# Shaping a minibinder against an SRPBCC family protein

A tryptophan sits on a helix of our target, an SRPBCC family protein from Actinomycetes, with small and oily residues to one side and mostly positive charges to the other. Facing it is a helical minibinder of 92 residues.

Target sequence: MFDLHECDETFFESAPIVHAFSLDLPVPASRVWKGLAGDRPLEWCRLLRNGRYTSPRPFGIGTTREITVGVGFHLREEFFRWDEGRGHSFFATQSSIPLFRRFAEDYVIEPIGDERCRLTWTIAFEPSKPIARPSSLAGAGNKLILAWFKHDTRRHFGG

Starting binder: SEEADAIISAYEAMIDTLNNIYFSAFKEYAKELGIGSMLGDSDDEELEALSDEDKFKLGPLVEATVLYLMIFYLILYMIDQVRKADDAANNN

Modelled complex:
């Protein structure tokens, strides 16, 4: 496992690469929150595997989680924002492959009445080495992965 | 040093090969599914327009994309490690 650098909320403004999407979902905010803060976080995303919280309940700032991306990209995560029922943010503390110097995600759930909500999911990262020039191929890959997360989320919650 | 430069050149050649393999796969899927503009800075409109059946066909490409990015950035990390080791040997 390789160590990553710590992040806070300012990283979502300073990161060299930031991707985000928003979805209006036909479920209460509590359903989405259960999917994020439950025993099998993000289980509906087929690219995300073996997600589990590794610190005891009750959850909050300092809560830790493990998750796998694809076949072998393992992440250990620590939450630095925890708005119960409304969202949370983490930074990655360790990874199995040294892809990132910094990596953070942000989730915001906005109720739209009692039966609907809007999820905004932001992923921000800095590669282990600054990219000397942007690669449009790597950029397309990032967009595809993000679109896959969006697709799986919409499919799961009926969006 | 000449040895460090040779190792870095080998890694850079590996990046070129990796990019060619992935680009060929991405281009074939993009042509078949009509998502070719994703190579630019355009949004994800093309992916949103795909049917559920066509989105299922994207699964292998998504998995390949994760693998490509993992290998691509790992090679960049190895280049950096070679440079650091070379600098340490020369600068004390």
């Amino acid at each position: 496992m390789f160590d990553l650098h710590e992040c806070d909320e300012t990283f979502f403004e300073s990161a060299p690469i930031v991707h985000a999407f928003s979805l209006d979902l036909p479920v209460p905010a509590s359903r989405v929150w259960k999917g994020l803060a439950g025993d099998r976080p993000l289980e509906w995303c087929r690219l995300l595997r073996n997600g589990r919280y590794t610190s005891p309940r009750p959850f909050g700032i300092g809560t830790t989680r493990e998750i796998t991306v694809g076949v072998g990209f393992h992440l250990r995560e620590e939450f630095f924002r925890w708005d119960e029922g409304r969202g949370h943010s983490f930074f990655a503390t360790q990874s199995s492959i040294p892809l990132f110097r910094r990596f953070a995600e942000d989730y915001v759930i906005e109720p739209i009445g009692d039966e609907r909500c809007r999820l905004t999911w932001t992923i921000a990262f800095e590669p282990s080495k600054p990219i000397a020039r942007p690669s449009s191929l790597a950029g397309a890959g990032n967009k595809l992965i993000l679109a896959w997360f969006k697709h799986d989320t919409r499919r799961h919650f009926g969006g | 040093s000449e040895e460090a430069d040779a190792i870095i050149s080998a890694y850079e050649a590996m990046i070129d090969t990796l990019n060619n393999i992935y680009f060929s796969a991405f281009k074939e899927y993009a042509k078949e599914l009509g998502i070719g503009s994703m190579l630019g800075d355009s949004d994800d409109e093309e992916l949103e327009a795909l049917s559920d059946e066509d989105k299922f066909k994207l699964g292998p490409l998504v998995e390949a994309t994760v693998l490509y990015l993992m290998i691509f950035y790992l090679i960049l990390y190895m280049i950096d490690q070679v440079r650091k080791a070379d600098d340490a040997a020369n600068n004390n």

Every structure and binding effect here is computed, and none is measured. Each variant is compared with the reference, the best binder so far.

## Met70 to Phe and Tyr77 to Phe

What do two phenylalanines do for the binder's third helix? They are predicted to be harmless, and the start remains the reference. Phe70 keeps methionine's contact with target Phe73 and adds Val69 and Leu99, while Phe77 stays on target Pro98 and adds Ser128. More contact need not mean better predicted binding.

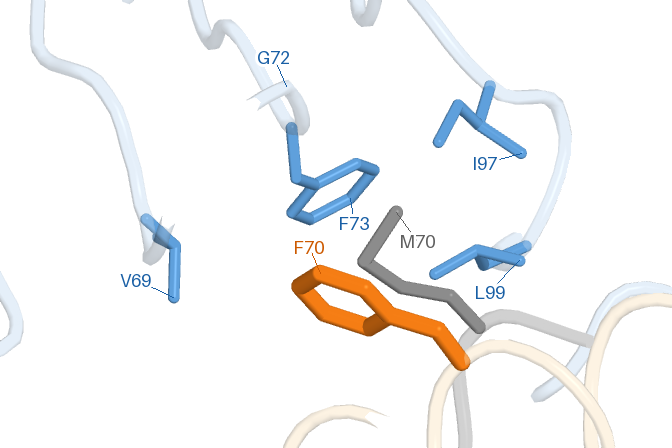
Met70 to Phe near target Val69, Phe73 and Leu99, with the old side chain gray, the new orange and target residues blue. Here and below, any dashes link polar atoms that lie close in one sampled model; only those that persist from model to model count as bonds in the text.

## Leu69 to Phe

And a ring at neighboring position 69? This variant is predicted to bind far better and becomes the reference. Leucine touches target Ala138, Gly141 and Asn142; phenylalanine trades Asn142 for Ile145. Small alanine and glycine probably leave a hollow that the ring fills more fully.

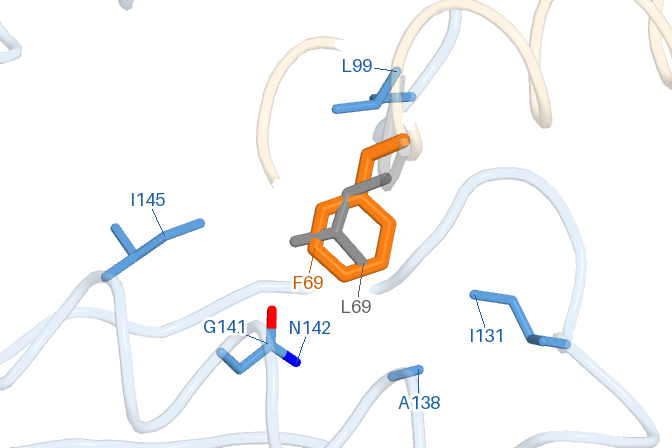
Leu69 to Phe beside target Ala138, Gly141 and Ile145.

## Val62 to Met and Val66 to Trp

What if two valines on that helix grow? The calculation strongly disfavors the pair, which is dropped. Between them, the valines cover target Leu47, Val69, Leu144, Ile145 and Trp148. The variant cannot be placed reliably, so crowding is only an inference, and neither mutation can be blamed alone.

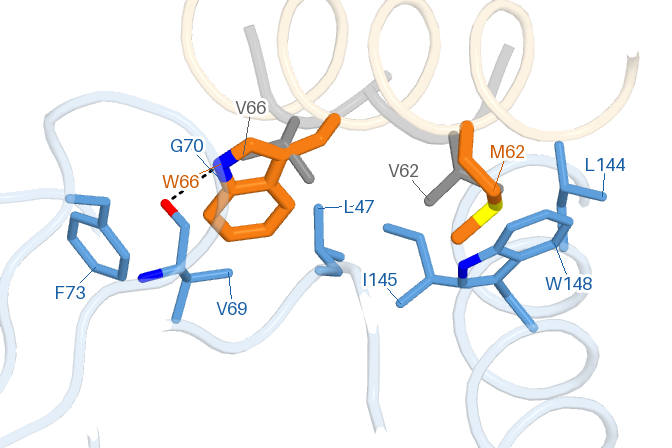
Val62 to Met and Val66 to Trp near target Leu47, Ile145 and Trp148.

## Glu48 to Leu

Does the second helix need this acid? Its removal is predicted to be harmless, and the reference stands. Glutamate pairs with target Lys150, whereas leucine only grazes His151 and Arg154. Binder Asp44 takes over the salt bridge, perhaps compensating.

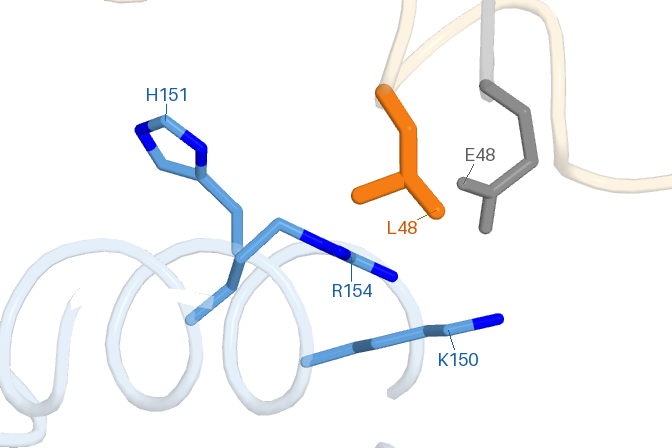
Glu48 to Leu near target Lys150, His151 and Arg154.

## Phe26 to Asn

How does a small polar residue fare in the first helix? It underperforms in silico, so Phe26 stays. The ring rests on target Ala140, while asparagine finds no lasting partner. Nonpolar bulk may help cover the target or support the binder's own fold.

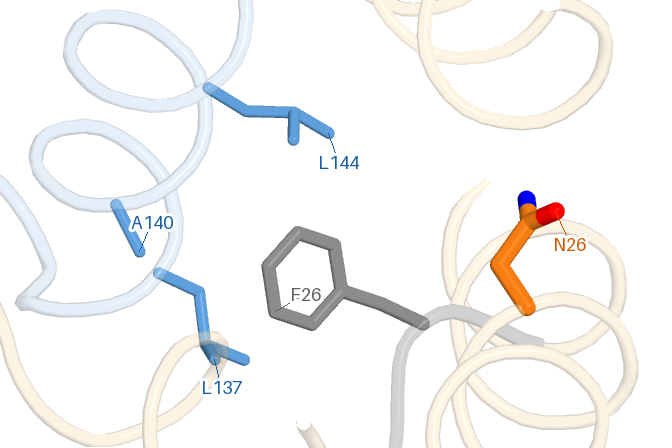
Phe26 to Asn near target Leu137, Ala140 and Leu144.

## Phe56 to Glu and Phe72 to Tyr

What happens when two third-helix positions become more polar? The pair is predicted to be very helpful and joins the reference. Phe56 lies against target Arg46; glutamate forms salt bridges with Arg46 and Arg155 and a hydrogen bond to His151. Position 72 touches target Ile131 with either ring. A polar residue plausibly suits the charged patch, but neither mutation is made alone.

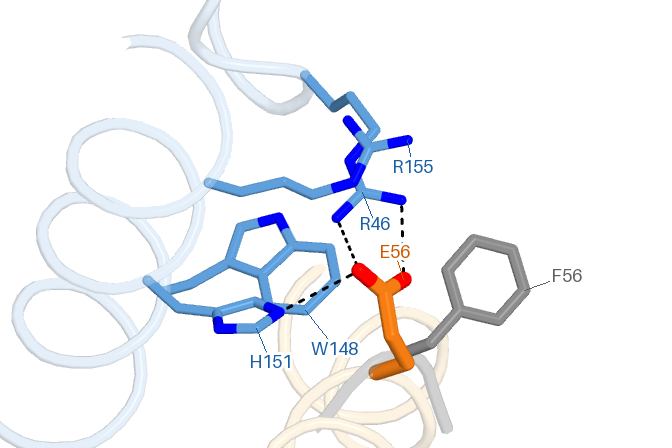
Phe56 to Glu among target Arg46, His151 and Arg155.

## Ser42 to Asp

Does an acid early in the second helix matter? The calculation is indifferent, and serine stays. It only brushes target Lys143, and aspartate holds no steady contact, so little seems at stake.

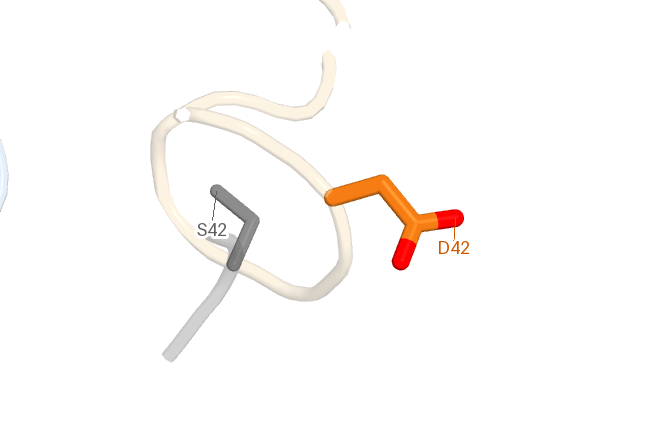
Ser42 to Asp, with the old binder overlaid on the new pose and no target residue close enough to draw.

## Tyr77 to Arg

Can arginine replace a ring late in the third helix? It is predicted to bind about as well, leaving the reference unchanged. Tyrosine touches target Phe2 and Pro98; arginine keeps only Phe2, suggesting that the proline contact is dispensable.

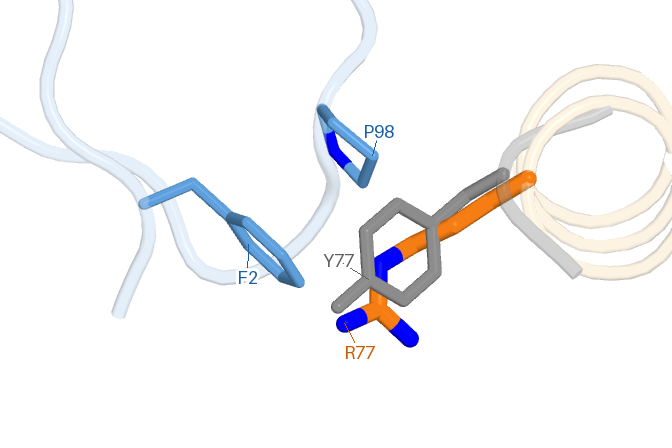
Tyr77 to Arg beside target Phe2 and Pro98.

## Lys55 to Trp and Val62 to Ile

How about more hydrophobic bulk early in that helix? The variant ties in silico and is set aside. Trp55 keeps lysine's contact with target His151, adds Ala147 and Trp148, and removes a like charge near Arg154. Ile62 retains target Ile145 and Trp148 but loses Leu47 and Leu144. Gains and losses may cancel.

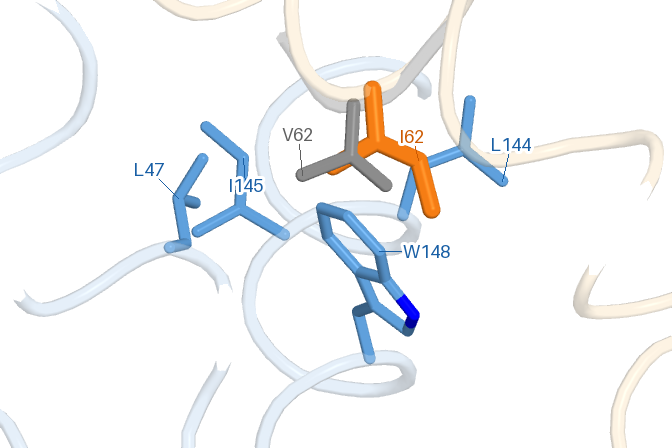
Val62 to Ile near target Leu47, Leu144, Ile145 and Trp148.

## Leu39 to Met and Glu56 to Lys

What follows from pairing a loop mutation with a charge reversal? The variant is predicted to bind worse and is discarded. In the loop, Met39 loses leucine's backbone hydrogen bond to target Ser136. Lys56 gives up target Arg46, Arg155 and His151, merely skimming Trp148. Repulsion from the arginines is plausible, though either mutation could contribute.

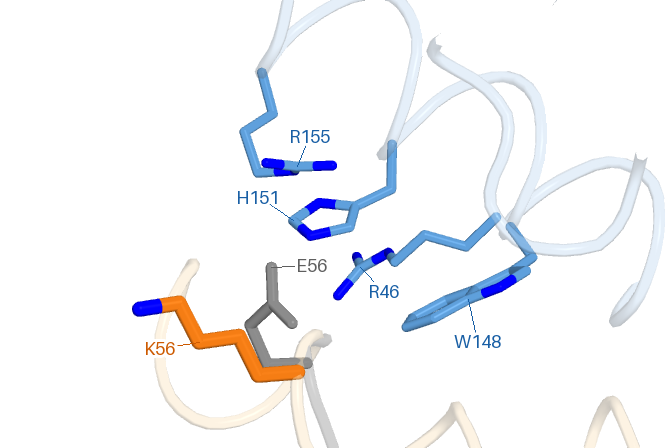
Glu56 to Lys near target Arg46, Trp148, His151 and Arg155.

## Tyr73 to Ser

How much does this third-helix ring matter? Removing it is predicted to be harmless, though the reference keeps it. Tyrosine contacts target Leu99 and Ile131 and hydrogen-bonds to the Lys129 backbone; serine retains only Leu99. The contacts do not explain this tolerance.

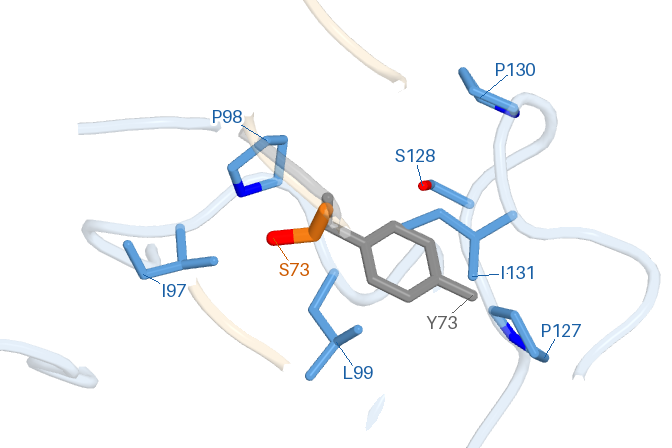
Tyr73 to Ser near target Leu99 and Ile131.

## Glu63 to Gln

What if an acid midway along the helix becomes an amide? Predicted binding hardly moves, and glutamate stays. Its salt bridge to target Arg49 vanishes, and glutamine finds no replacement. Water may compete for these charges, making the pair worth little.

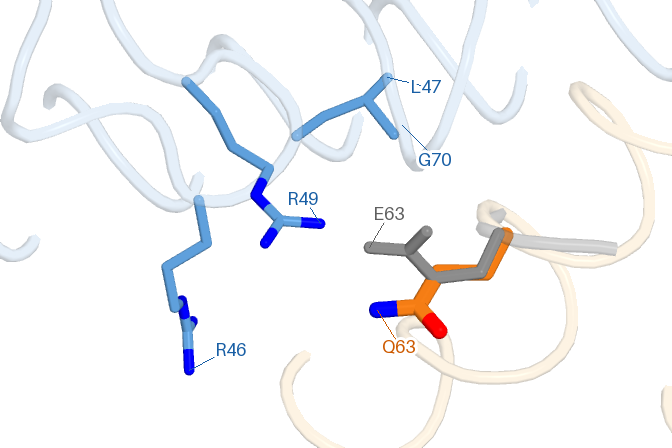
Glu63 to Gln near target Arg46 and Arg49.

## Phe23 to Met

Can a flexible chain stand in for this first-helix ring? The calculation favors neither, so the reference holds. Both lean on target Leu137, which apparently accepts either nonpolar shape.

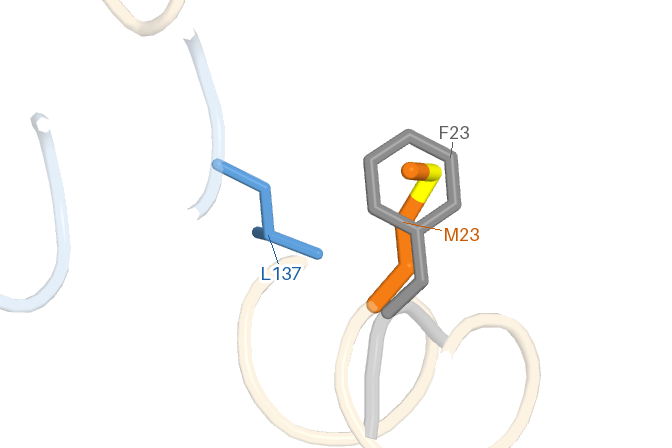
Phe23 to Met beside target Leu137.

## Phe23 to Trp

And a larger ring there? Tryptophan performs on a par in silico and is not adopted. Like phenylalanine, it meets target Leu137, and its extra surface finds no new partner.

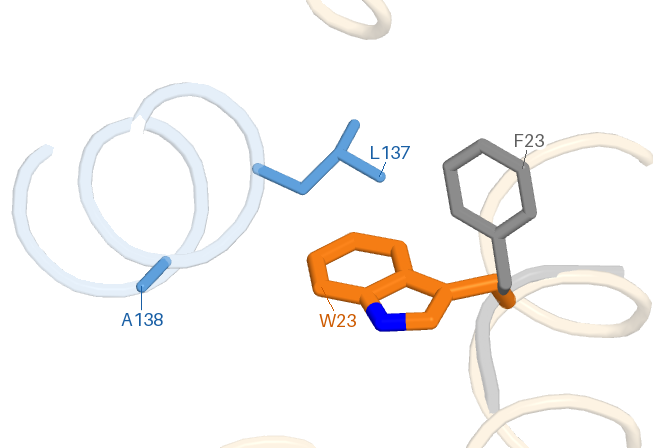
Phe23 to Trp beside target Leu137 and Ala138.

## Tyr73 to Glu

How does position 73 take a charge? Modelled binding is about the same, and tyrosine remains. Glutamate keeps target Leu99 and exchanges Lys129 and Ile131 for Ile97, Pro98 and a hydrogen bond to Ser128. Binder Asp80 loses its salt bridge to target Lys129. The trade appears even.

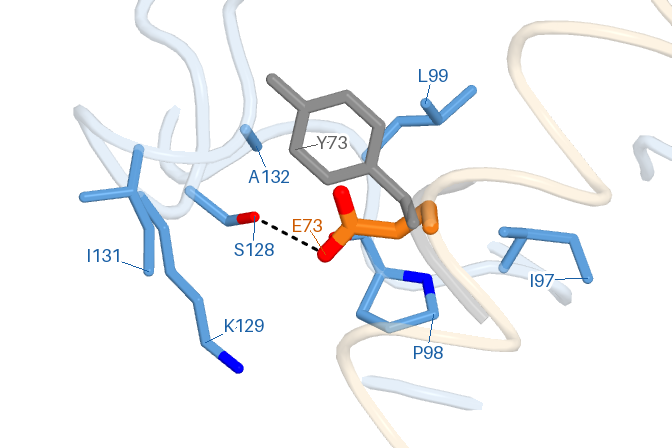
Tyr73 to Glu near target Pro98, Leu99, Ser128 and Lys129.

## Asp43 to Leu

What comes of making position 43 in the second helix oily? This variant outperforms the reference in silico and replaces it. Aspartate scarcely reaches target Lys143, whereas leucine settles against both Lys143 and Ala140. Lysine has a long hydrocarbon stem, which together with alanine probably offers a nonpolar resting place.

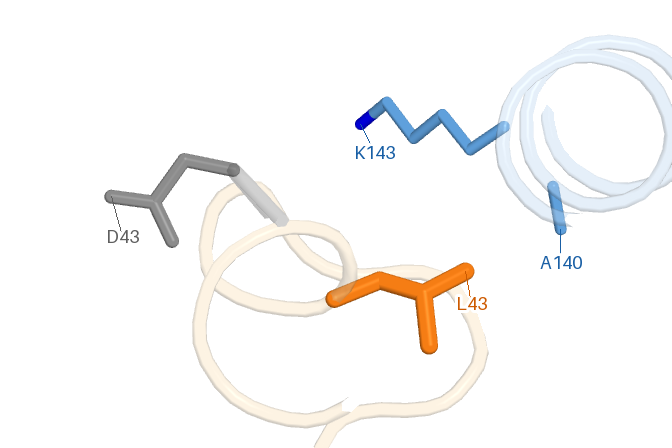
Asp43 to Leu near target Ala140 and Lys143, with the old binder overlaid on the new pose.

## Glu56 to Thr

Does position 56 need its charge? Threonine is predicted to be harmless, and the reference keeps glutamate. The salt bridges to target Arg46 and Arg155 disappear, as does a like-charge approach to Asp152, while the hydrogen bond to His151 survives. That bond may matter more than the charge, or reduced repulsion may offset the lost bridges.

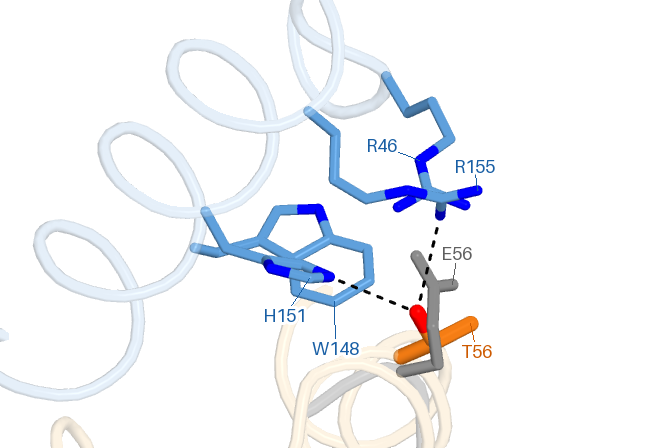
Glu56 to Thr near target Arg46, His151 and Arg155.

## What this target wants

The best design carries Asp43 to Leu, Phe56 to Glu, Leu69 to Phe and Phe72 to Tyr, and is predicted to bind far better than the start.

Final binder: SEEADAIISAYEAMIDTLNNIYFSAFKEYAKELGIGSMLGDSLDEELEALSDEDKEKLGPLVEATVLYFMIYYLILYMIDQVRKADDAANNN

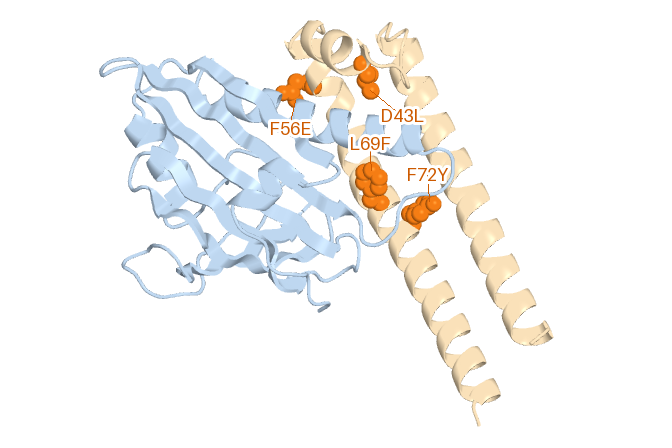
The final complex, with the target pale blue, the binder pale orange and side chains that differ from the start as orange spheres.

The predictions favor nonpolar cover along the target's helix: binder Phe69 over target Ala138 and Gly141, binder Leu43 against target Ala140 and Lys143, and a ring retained at binder position 26. At position 56, they accept glutamate or threonine, both hydrogen-bonding to target His151, although the gain with glutamate cannot be separated from binder Tyr72.

Binder positions 23, 42, 48, 63, 73 and 77 tolerate the replacements tried, and several salt bridges appear expendable. The calculation favors compact hydrophobic residues at binder positions 62 and 66, around target Leu47 and Trp148. It disfavors enlarging both together, placing asparagine at 26 and, at least alongside binder Met39, pointing a lysine from 56 toward the target's arginines.